# Reshaping an antibody against a Pedobacter Arm domain

A phenylalanine sits in a loop of this target, an Arm DNA-binding domain-containing protein from Pedobacter, where the starting antibody Fv meets it with aromatic and aliphatic side chains. The structures and outcomes described here all come from computation, and none has been measured.

Target sequence: MKKHCKLSILFWLWKAKAAKDGKAPIYARLTIDNENVEMSTGRKVLPEFWDNNSKTVKEKGVEGKKTNSHLRDMTVDSERLYTVLQSRYDQIDPGLLKMLYKNPFDQKLKLQWKKKFYPR

Starting Fv: VH: EVQLVESGGGLVRPGRSLRLSCTVSGFIFDLSAMSWVRQAPGKGLEWISFIRSELYGYTKEYAASVKGRFTISRDDSKNIAYLQMNSLKTEDTAVYYCTRGAFGFGASVHNLYFFVWGQGTTVTVSS VL: DIQMTQSPSSLSASVGDRVTITCRTSQDVYSFLAWYQQKPGKAPKLLIFDADDLQTGVPSRFSGSGSGTVFTLTISSLQPEDFAAYYCQQSDDYPLTFGQGTRLEIK

Predicted starting complex, target first:
């Protein structure tokens, strides 16, 4: 019986990278077992509109709703990809998940994948 | 290494059909969305179609300029993407590139960047 | 459709110059923007994605910035191999659209 760790996805606001307009980028942290990686969501928000308890943008206007919809889409897509990878490989690290989701040509992540998870 | 090789281009008369193929070598073709982008002589780039992976039901999108005339498809067992081009017009004359976007994207078009491009195949539609 | 307008359309510059190319979008595309380089007779090559993320293998003299409707590609010290066409592309909404291109030529 193969054992697969749960994927955890956490959105967070990177306040230190705030732009001149005060908007800070929203990042996703992917965790599998005790390892994590982070990736950009491509969305930015003023810190005053970020709800750190729910990890969402406060629902005001079209822009907040679009951002929250995008965060939900990222969650669904990451979970679907993770489910498929679990059917093909014994161990999945979050670096492989990010590589396949975001940047398939990151040579460092690709080399790590080939070393850890050679497909049969 | 990932490689994309387009084939099937040529000279055809208006109203005729042509089928382009894109052969992909790489380890996760069946999780990738595949796209076609064309470039008319002396012109810029135009996205024309993409097809999602089986995970997303092989759903397809087309630019308005080709919708109803072109059909994108894929054969995951062979790592090939296809573009069936029917009712060709002179304005379809272009270099056609197949491209591979980020893996695992879903319901939205976000993160659909073209990370890998083939060298292109030329389609010329003239009398 | 989201219209993408690049400026300038054409640019002459010398090796060592700092070059900036601007892409303006007809609506907010957040950070879903990429930059491509295309040399004569060759396929485009991805330089920047997500507005400011440098693709692996692209020299660090290339950088991207911006969000919303105005984005820039900067080459900090132009090299001989950088003379090419440059295109921006938005990935916020269907259909995917490209800028009209900027041709960077040697002076």
């Amino acid at each position: 019986m193969k054992k697969h760790c749960k994927l955890s996805i956490l959105f967070w606001l990177w306040k230190a990278k705030a732009a001149k307009d005060g908007k800070a980028p929203i990042y996703a942290r992917l965790t599998i077992d005790n390892e994590n990686v982070e990736m950009s969501t491509g969305r930015k928000v003023l810190p005053e509109f970020w709800d750190n308890n729910s990890k969402t943008v406060k629902e005001k206007g079209v822009e907040g709703k679009k951002t929250n919809s995008h965060l939900r889409d990222m969650t669904v897509d990451s979970e679907r990809l993770y489910t498929v990878l679990q059917s093909r490989y014994d161990q999945i690290d979050p670096g492989l998940l990010k590589m396949l989701y975001k940047n398939p040509f990151d040579q460092k992540l690709k080399l790590q994948w080939k070393k850890k998870f050679y497909p049969r | 290494e990932v490689q994309l090789v387009e084939s099937g281009g040529g000279l055809v008369r208006p109203g005729r059909s042509l089928r382009l193929s894109c052969t992909v070598s790489g380890f996760i073709f069946d999780l990738s969305a595949m796209s076609w982008v064309r470039q008319a002589p002396g012109k810029g780039l135009e996205w024309i179609s993409f097809i999602r992976s089986e995970l997303y039901g092989y759903t397809k999108e087309y630019a308005a300029s080709v919708k109803g005339r072109f059909t994108i498809s894929r054969d995951d067992s062979k790592n090939i993407a296809y573009l069936q081009m029917n009712s060709l017009k002179t304005e379809d004359t272009a270099v056609y590139y197949c491209t591979r976007g980020a893996f695992g994207f879903g319901a939205s078009v976000h993160n659909l960047y073209f990370f890998v491009w083939g060298q292109g195949t030329t389609v010329t539609v003239s009398s | 459709d989201i219209q993408m307008t690049q400026s300038p359309s054409s640019l002459s510059a010398s090796v060592g110059d700092r070059v900036t190319i601007t892409c303006r979008t007809s609506q907010d595309v957040y950070s879903f923007l990429a930059w491509y380089q295309q040399k004569p007779g060759k396929a485009p090559k991805l330089l920047i994605f997500d507005a400011d993320d440098l693709q692996t293998g692209v020299p660090s003299r290339f950088s991207g910035s911006g969000s919303g409707t105005v984005f820039t590609l900067t080459i900090s010290s132009l090299q001989p191999e950088d003379f090419a066409a440059y295109y921006c592309q938005q990935s916020d909404d269907y259909p995917l659209t490209f800028g009209q291109g900027t041709r960077l030529e040697i002076k």

That phenylalanine is Phe105. Binder residues carry H: or L: for the heavy or light chain, and target residues have no prefix. Numbering is sequential along each chain. Each round makes its substitutions on the running best and is compared with it.

## Round 1: H:Phe27Tyr and H:Phe115Leu

H:Phe27 in CDR-H1 rests on Trp113, while H:Phe115 in CDR-H3 covers Asn103, Pro104 and Phe105. What happens when one ring gains a hydroxyl and the other gives way to leucine?

The pair scores below the start and is dropped. Tyrosine adds Lys110 and Lys114, but leucine loses Asn103. Contacts with Leu100 and Gly42 also disappear, suggesting a less snug fit overall.

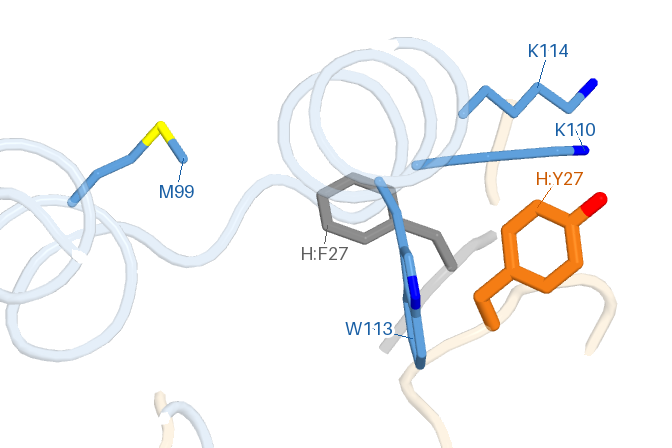
H:Phe27Tyr near Lys110, Trp113 and Lys114, with the old side chain gray, the new one orange and the target blue. In every panel, a dashed line is a polar contact in that particular model; a bond that most other predictions lack is treated as absent in the text.

## Round 2: H:Phe105Asn and L:Tyr30Phe

H:Phe105 in CDR-H3 only grazes Asp77. L:Tyr30 in CDR-L1 lies against Arg43, Glu63 and Lys66, hydrogen-bonding to Glu63. How does trading polarity between these sites fare?

It scores about level, so the start stays. Asparagine meets Asp73 and hydrogen-bonds to Asp77, while phenylalanine keeps only Arg43. The gain and loss may cancel, or both may be minor.

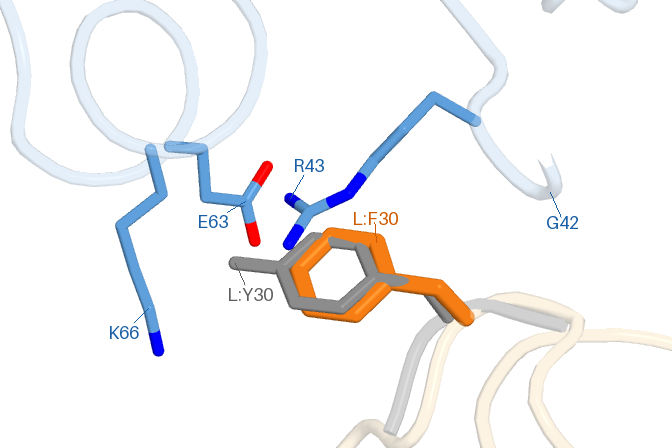
L:Tyr30Phe with Arg43, Glu63 and Lys66.

## Round 3: H:Asp30Leu, H:Leu55Ala and H:His110Arg

H:Asp30 in CDR-H1 forms a salt bridge with Arg88, and H:Leu55 in CDR-H2 leans on Arg80 and Val84. H:His110 in CDR-H3 packs against His70 and hydrogen-bonds to it. What do leucine, alanine and arginine make of these places?

The calculation disfavors the set. The new leucine and alanine hardly reach their partners, and arginine stays on His70 without the hydrogen bond, near the positive Arg43. Losing both a charge pair and helix packing is a plausible cost.

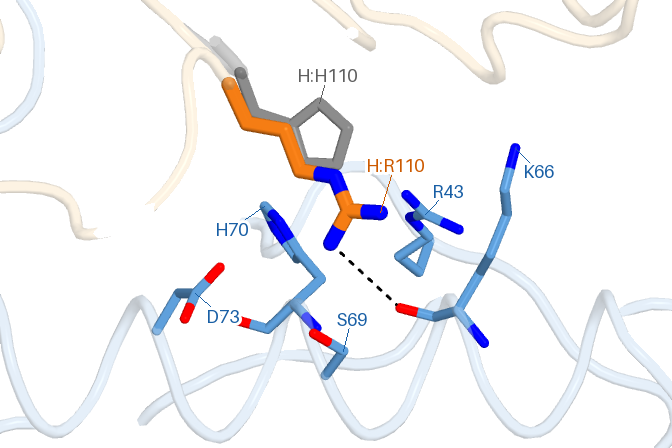
H:His110Arg with Arg43, His70 and Asp73.

## Round 4: H:His110Arg and H:Phe115Trp

H:His110 still sits on His70, and H:Phe115 on the loop from Asn103 to Phe105. Is there room for larger side chains at both?

This pair is favored by the calculation and becomes the running best. Arginine now hydrogen-bonds to His70 and forms a salt bridge with Asp73, despite Arg43 nearby. Tryptophan's broader ring adds Lys102. Either could be responsible, but arginine is evidently acceptable here, which casts suspicion on its companions in round 3.

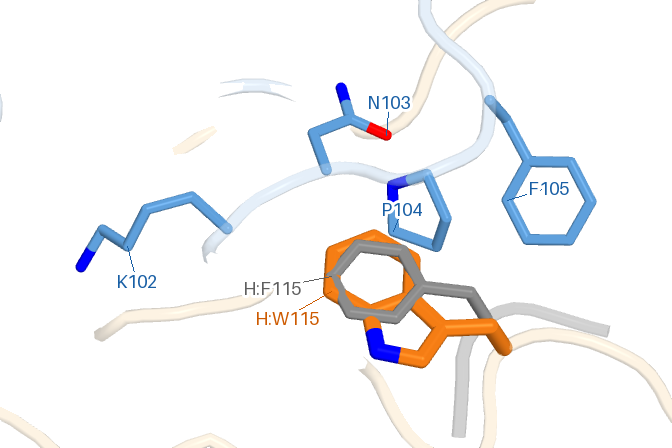
H:Phe115Trp with Lys102, Asn103, Pro104 and Phe105.

## Round 5: H:Gly106Arg, H:Trp115Thr and H:Val116Phe

In CDR-H3, the backbone of H:Gly106 hydrogen-bonds to Asp77, H:Trp115 spans Lys102 to Phe105, and H:Val116 touches Phe105. Can bulk be redistributed along this loop?

The variant scores far below the running best, and its placement on the target is unreliable. Threonine probably cannot cover what tryptophan did, while the other substitutions may crowd the loop.

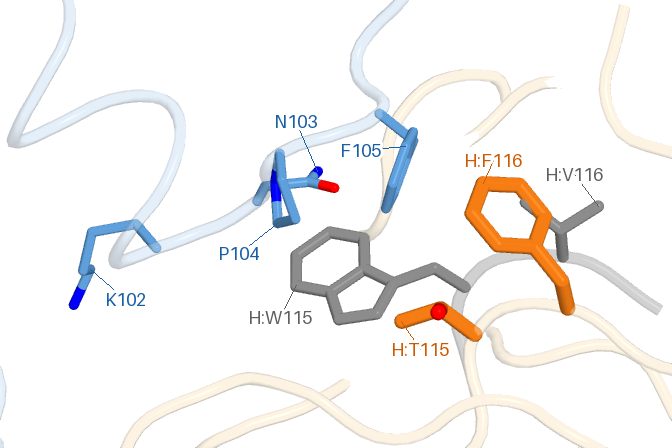
H:Trp115Thr and H:Val116Phe beside the stretch from Lys102 to Phe105.

## Round 6: H:Leu55Pro and H:Phe103Arg

H:Leu55 contacts Arg80 and Val84. H:Phe103 in CDR-H3 rests on Leu81 and shares a backbone hydrogen bond with Leu100. How do proline and arginine compare?

They are disfavored, and the binder shifts position. Proline keeps only Val84, and arginine ends up near the like-charged Lys102. H:Phe105 moves onto Asp77, Arg80 and Leu81, but H:Gly106 loses its bond to Asp77. A charge probably suits the leucine surface poorly.

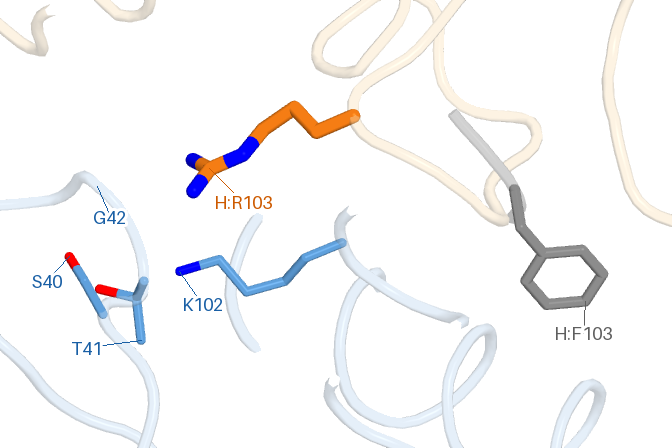
H:Phe103Arg near Thr41, Gly42 and Lys102, with the old binder laid onto the new pose.

## Round 7: H:Asp30Gln, H:Tyr56Gly and H:Phe103Leu

H:Asp30 pairs with Arg88, and H:Phe103 contacts Leu81 and Leu100. H:Tyr56 in CDR-H2 lies on Asp77 and Arg80, hydrogen-bonding to the former. What follows from replacing a charge and two rings?

The calculation strongly disfavors this and finds no convincing arrangement. Glutamine cannot form a salt bridge, glycine has no side chain, and leucine offers less surface, so the losses may accumulate.

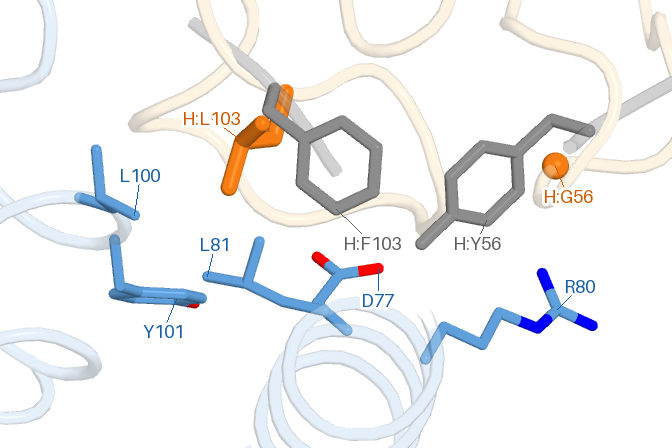
H:Phe103Leu and H:Tyr56Gly with Asp77, Arg80, Leu81 and Leu100.

## Round 8: H:Gly104Lys and L:Tyr30Lys

H:Gly104 in CDR-H3 brushes Asp77 and Tyr101. L:Tyr30 now hydrogen-bonds to both Arg43 and Glu63 and also touches Lys66. With an acid near each position, how does lysine do?

The design scores far below the running best, with no dependable model of the complex. Lysine may not fit where glycine sat, and in CDR-L1 it would face two positive neighbors along with Glu63.

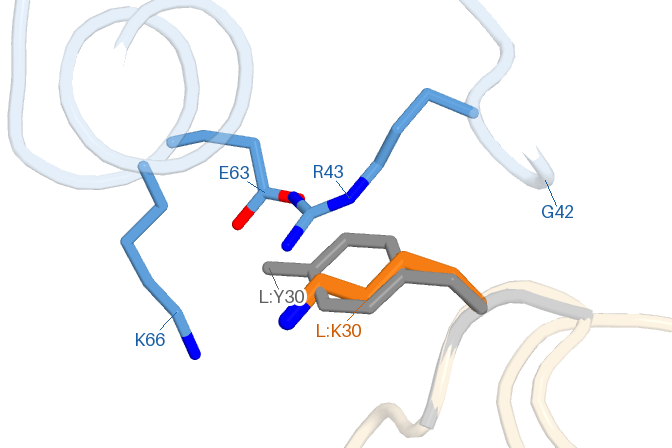
L:Tyr30Lys near Arg43, Glu63 and Lys66, with the variant laid onto the earlier design's pose.

## Round 9: H:Gly106Lys and L:Tyr30Leu

H:Gly106 bonds to Asp77 through its backbone, and L:Tyr30 bonds to Arg43 and Glu63. What do lysine and leucine bring?

Together they score below the running best. Lysine makes a salt bridge with Asp73, but the Asp77 bond is gone. Leucine touches Arg43 and Lys66 without hydrogen bonds, and L:Ser31 loses its backbone bond to Gly42. The new charge pair apparently fails to repay these losses.

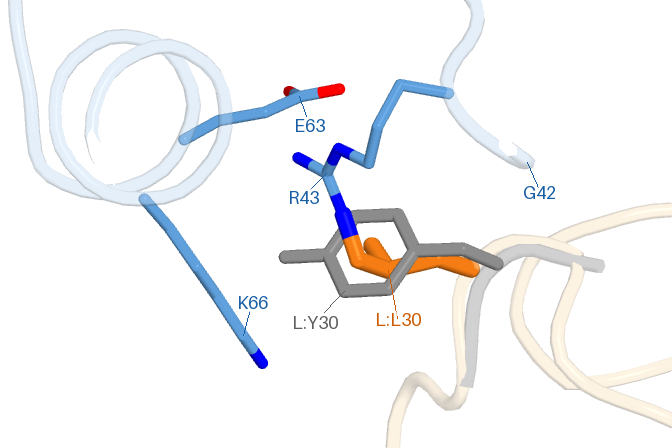
L:Tyr30Leu with Gly42, Arg43, Glu63 and Lys66.

## Round 10: H:Leu31Ile and H:Tyr56Leu

H:Leu31 in CDR-H1 touches Arg88, while H:Tyr56 engages Asp77 and Arg80. Are isoleucine and leucine close enough in character?

The pair is heavily disfavored, and how it would dock is left uncertain. Leucine lacks tyrosine's ring and hydroxyl, making it the likelier cause, in keeping with round 7. Isoleucine's different branching could also matter.

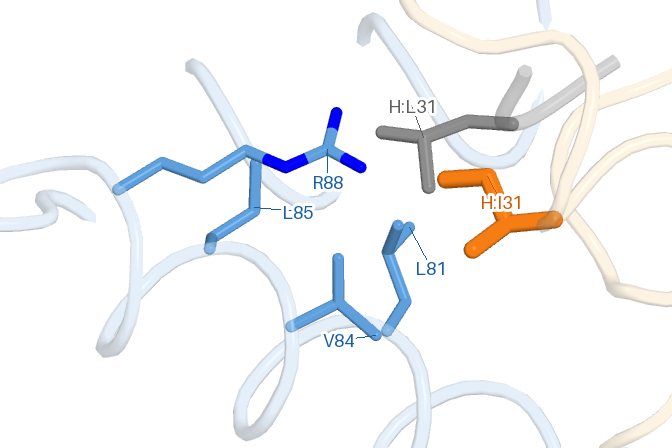
H:Leu31Ile with Val84, Leu85 and Arg88.

## Round 11: H:Phe103Asn and L:Tyr30Asp

H:Phe103 contacts Leu81 and Leu100, and L:Tyr30 sits among Arg43, Glu63 and Lys66. How do small polar residues serve in place of these rings?

The result scores below the running best. Asparagine scarcely meets Leu81, and aspartate gains a salt bridge with Arg43 but sits near the negative Glu63. L:Asp52 pairs with Lys44 and H:Phe105 gains packing, while H:Gly106 releases Asp77. Lost hydrophobic cover and charge repulsion may outweigh the gains.

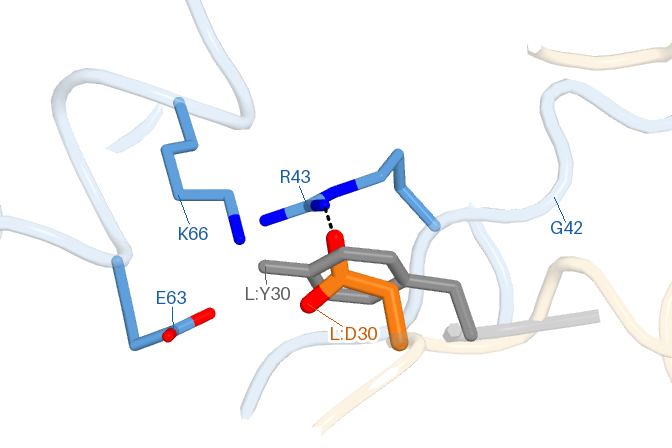
L:Tyr30Asp with Arg43, Glu63 and Lys66.

## Round 12: H:Asp30Pro, H:Gly104Thr and H:Phe105Gln

H:Asp30 holds Arg88. H:Gly104 and H:Phe105 lightly touch Asp77, and the glycine also skims Tyr101. How much do these positions constrain the design?

The calculation disfavors the trio by a wide margin and cannot place the binder with confidence. Proline removes the salt bridge and restricts the backbone. As in round 8, a side chain replacing H:Gly104 may lack room.

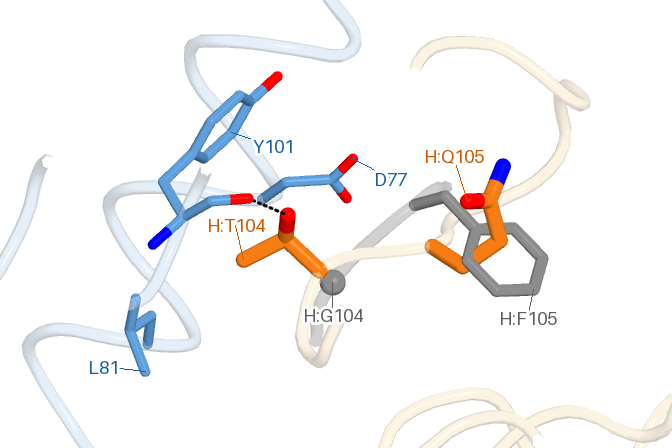
H:Gly104Thr and H:Phe105Gln with Asp77, Leu81 and Tyr101.

## Round 13: H:Tyr56Arg and H:Trp115Met

H:Tyr56 lies on Asp77 and Arg80, and H:Trp115 covers Lys102 to Phe105. Can long, flexible side chains stand in for them?

This variant falls far below the running best and yields no trustworthy structure. Arginine might pair with Asp77 but would adjoin Arg80, and methionine lacks a flat face for the target's loop.

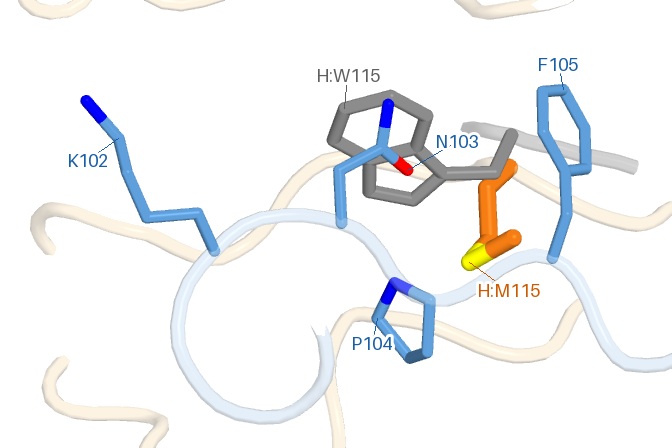
H:Trp115Met with Lys102, Asn103, Pro104 and Phe105.

## Round 14: H:Arg100Gly, H:Ala107Leu and H:Trp115Phe

In CDR-H3, H:Arg100 now just skims Pro104 and Phe105, H:Ala107 has no lasting target contact, and H:Trp115 spans Lys102 to Phe105. What comes of shrinking two side chains and enlarging the other?

The combination scores above the running best and replaces it. Leucine reaches Asp73 and Val76, phenylalanine retains Asn103 and Phe105, and glycine makes no stable contact. H:Ala102 also meets Pro104, and L:Gln55 hydrogen-bonds to Asn103. New helix packing may help, as may room freed by removing arginine, but neither is tested alone.

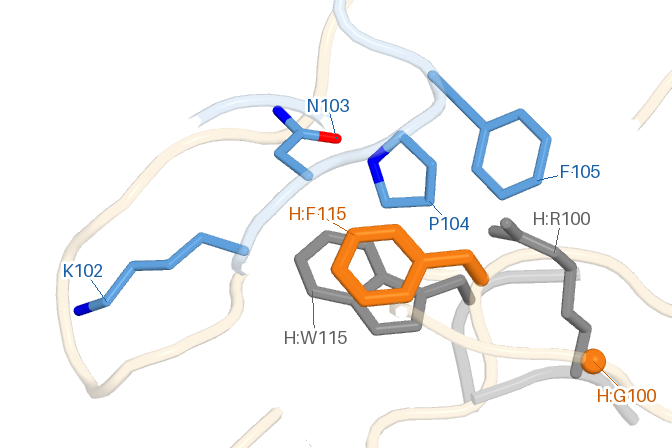
H:Trp115Phe and H:Arg100Gly beside the stretch from Lys102 to Phe105.

## Round 15: H:Arg110Lys and L:Leu96Ala

H:Arg110 bonds to His70 and Asp73, close to Arg43. L:Leu96 in CDR-L3 has no persistent contact with the target. What does trimming both do?

The calculation favors it, and both substitutions are carried forward. Lysine still rests on His70 near Arg43, but the hydrogen bond and salt bridge vanish, as does H:Ala102's contact with Pro104. Alanine stays clear of the target. These contacts do not explain the improvement.

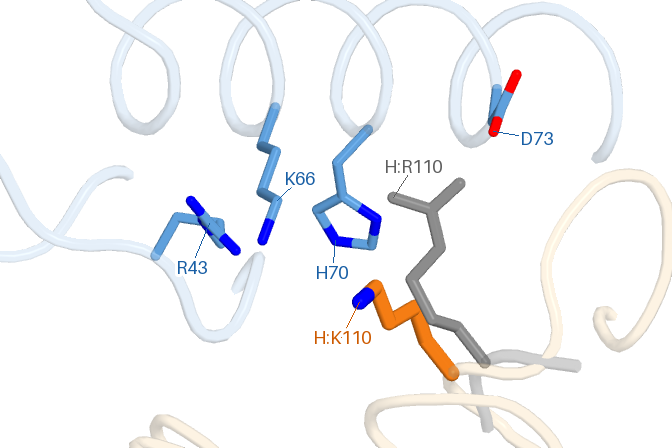
H:Arg110Lys with Arg43, His70 and Asp73.

## Round 16: H:Asn111Thr and L:Tyr30Trp

H:Asn111 in CDR-H3 only brushes Tyr101. L:Tyr30 packs against Arg43 and hydrogen-bonds to it and Glu63. How do threonine and a larger ring fare?

They score below the running best. Threonine remains marginal, while tryptophan touches Arg43 and Glu63 but bonds to neither. Contacts appear at Gly42, Phe105 and Lys110, and L:Thr56 leaves Gln107. Since phenylalanine was tolerated in round 2, ring size may matter more than the missing hydroxyl.

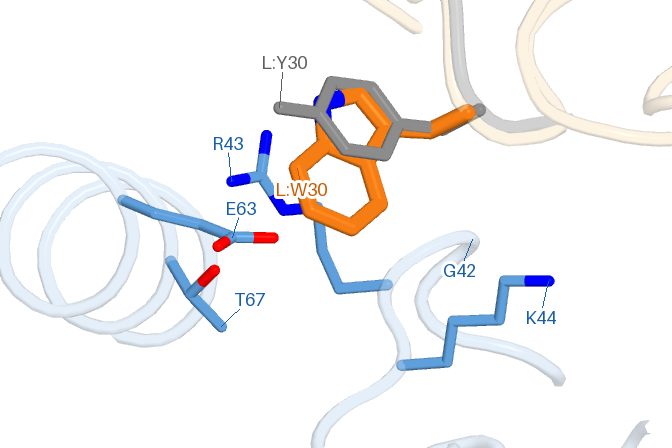
L:Tyr30Trp with Arg43, Lys44 and Glu63.

## Round 17: H:Phe115Ser and L:Tyr30Trp

H:Phe115 covers Asn103 and Phe105, and L:Tyr30 still bonds to Arg43 and Glu63. What happens when tryptophan is paired with serine?

This design is disfavored by the calculation. Tryptophan again packs without hydrogen bonds, serine hardly reaches the loop, and H:Phe103 loses its packing on Leu100 and Pro104. Gains at Gly42, Arg80 and Phe105 apparently do not compensate.

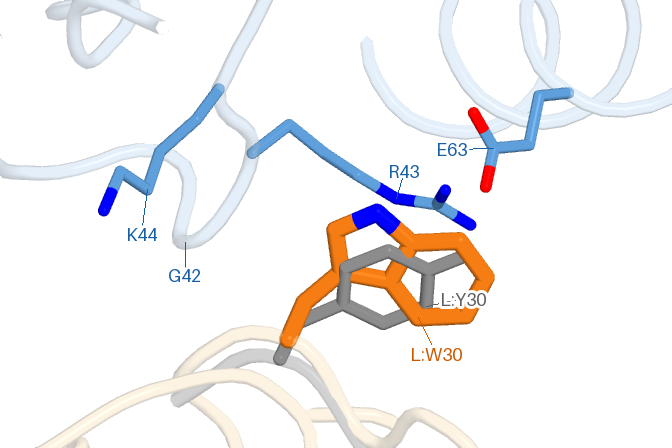
L:Tyr30Trp with Gly42, Arg43 and Glu63.

## What this target wants

The overall best comes from round 15. It scores far above the start and has a confidently predicted interface. It carries H:Arg100Gly, H:Ala107Leu, H:His110Lys and L:Leu96Ala, with H:Phe115 restored.

Final Fv: VH: EVQLVESGGGLVRPGRSLRLSCTVSGFIFDLSAMSWVRQAPGKGLEWISFIRSELYGYTKEYAASVKGRFTISRDDSKNIAYLQMNSLKTEDTAVYYCTGGAFGFGLSVKNLYFFVWGQGTTVTVSS VL: DIQMTQSPSSLSASVGDRVTITCRTSQDVYSFLAWYQQKPGKAPKLLIFDADDLQTGVPSRFSGSGSGTVFTLTISSLQPEDFAAYYCQQSDDYPATFGQGTRLEIK

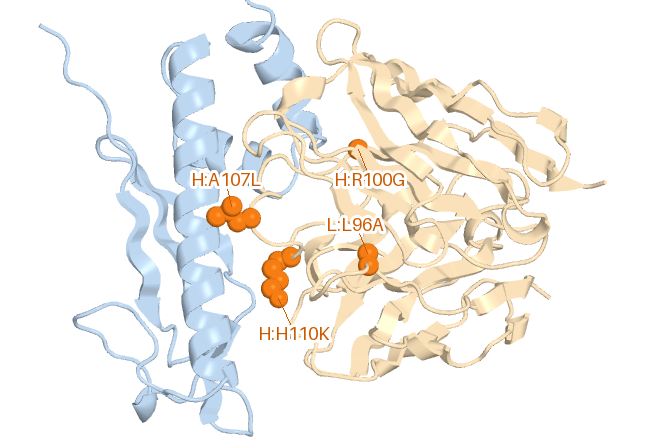
The final complex, with the target pale blue, the binder pale orange and side chains that differ from the start as orange spheres.

Because substitutions always came in groups, preferences at single positions are inferences. The predictions favor aromatic cover on the target's Asn103 to Phe105 loop, from phenylalanine or tryptophan at H:115, with H:Phe27 and H:Val116 alongside. They also favor keeping H:Phe103, which in the final model nestles among Leu81, Leu100, Pro104 and Trp113.

Along the helical face, the favored design pairs H:Asp30 with Arg88, sets H:Leu31 and H:Leu55 against Val84, and lays H:Tyr56 on Arg80 with a hydrogen bond to Asp77. H:Leu107 adds packing on Asp73 and Val76, and His70 accepts lysine or arginine at H:110. On the light chain, L:Tyr30 suits the mixed charges of Arg43 and Glu63, with phenylalanine a possible alternative, while L:Asp50 pairs with Lys102.

The predictions disfavor designs that put side chains on H:Gly104 or H:Gly106, remove the acid at H:30, or strip the rings from H:56, H:103 or H:115. They also disfavor those with a charge, leucine or tryptophan at L:30. An added salt bridge alone is a poor guide to which design they prefer.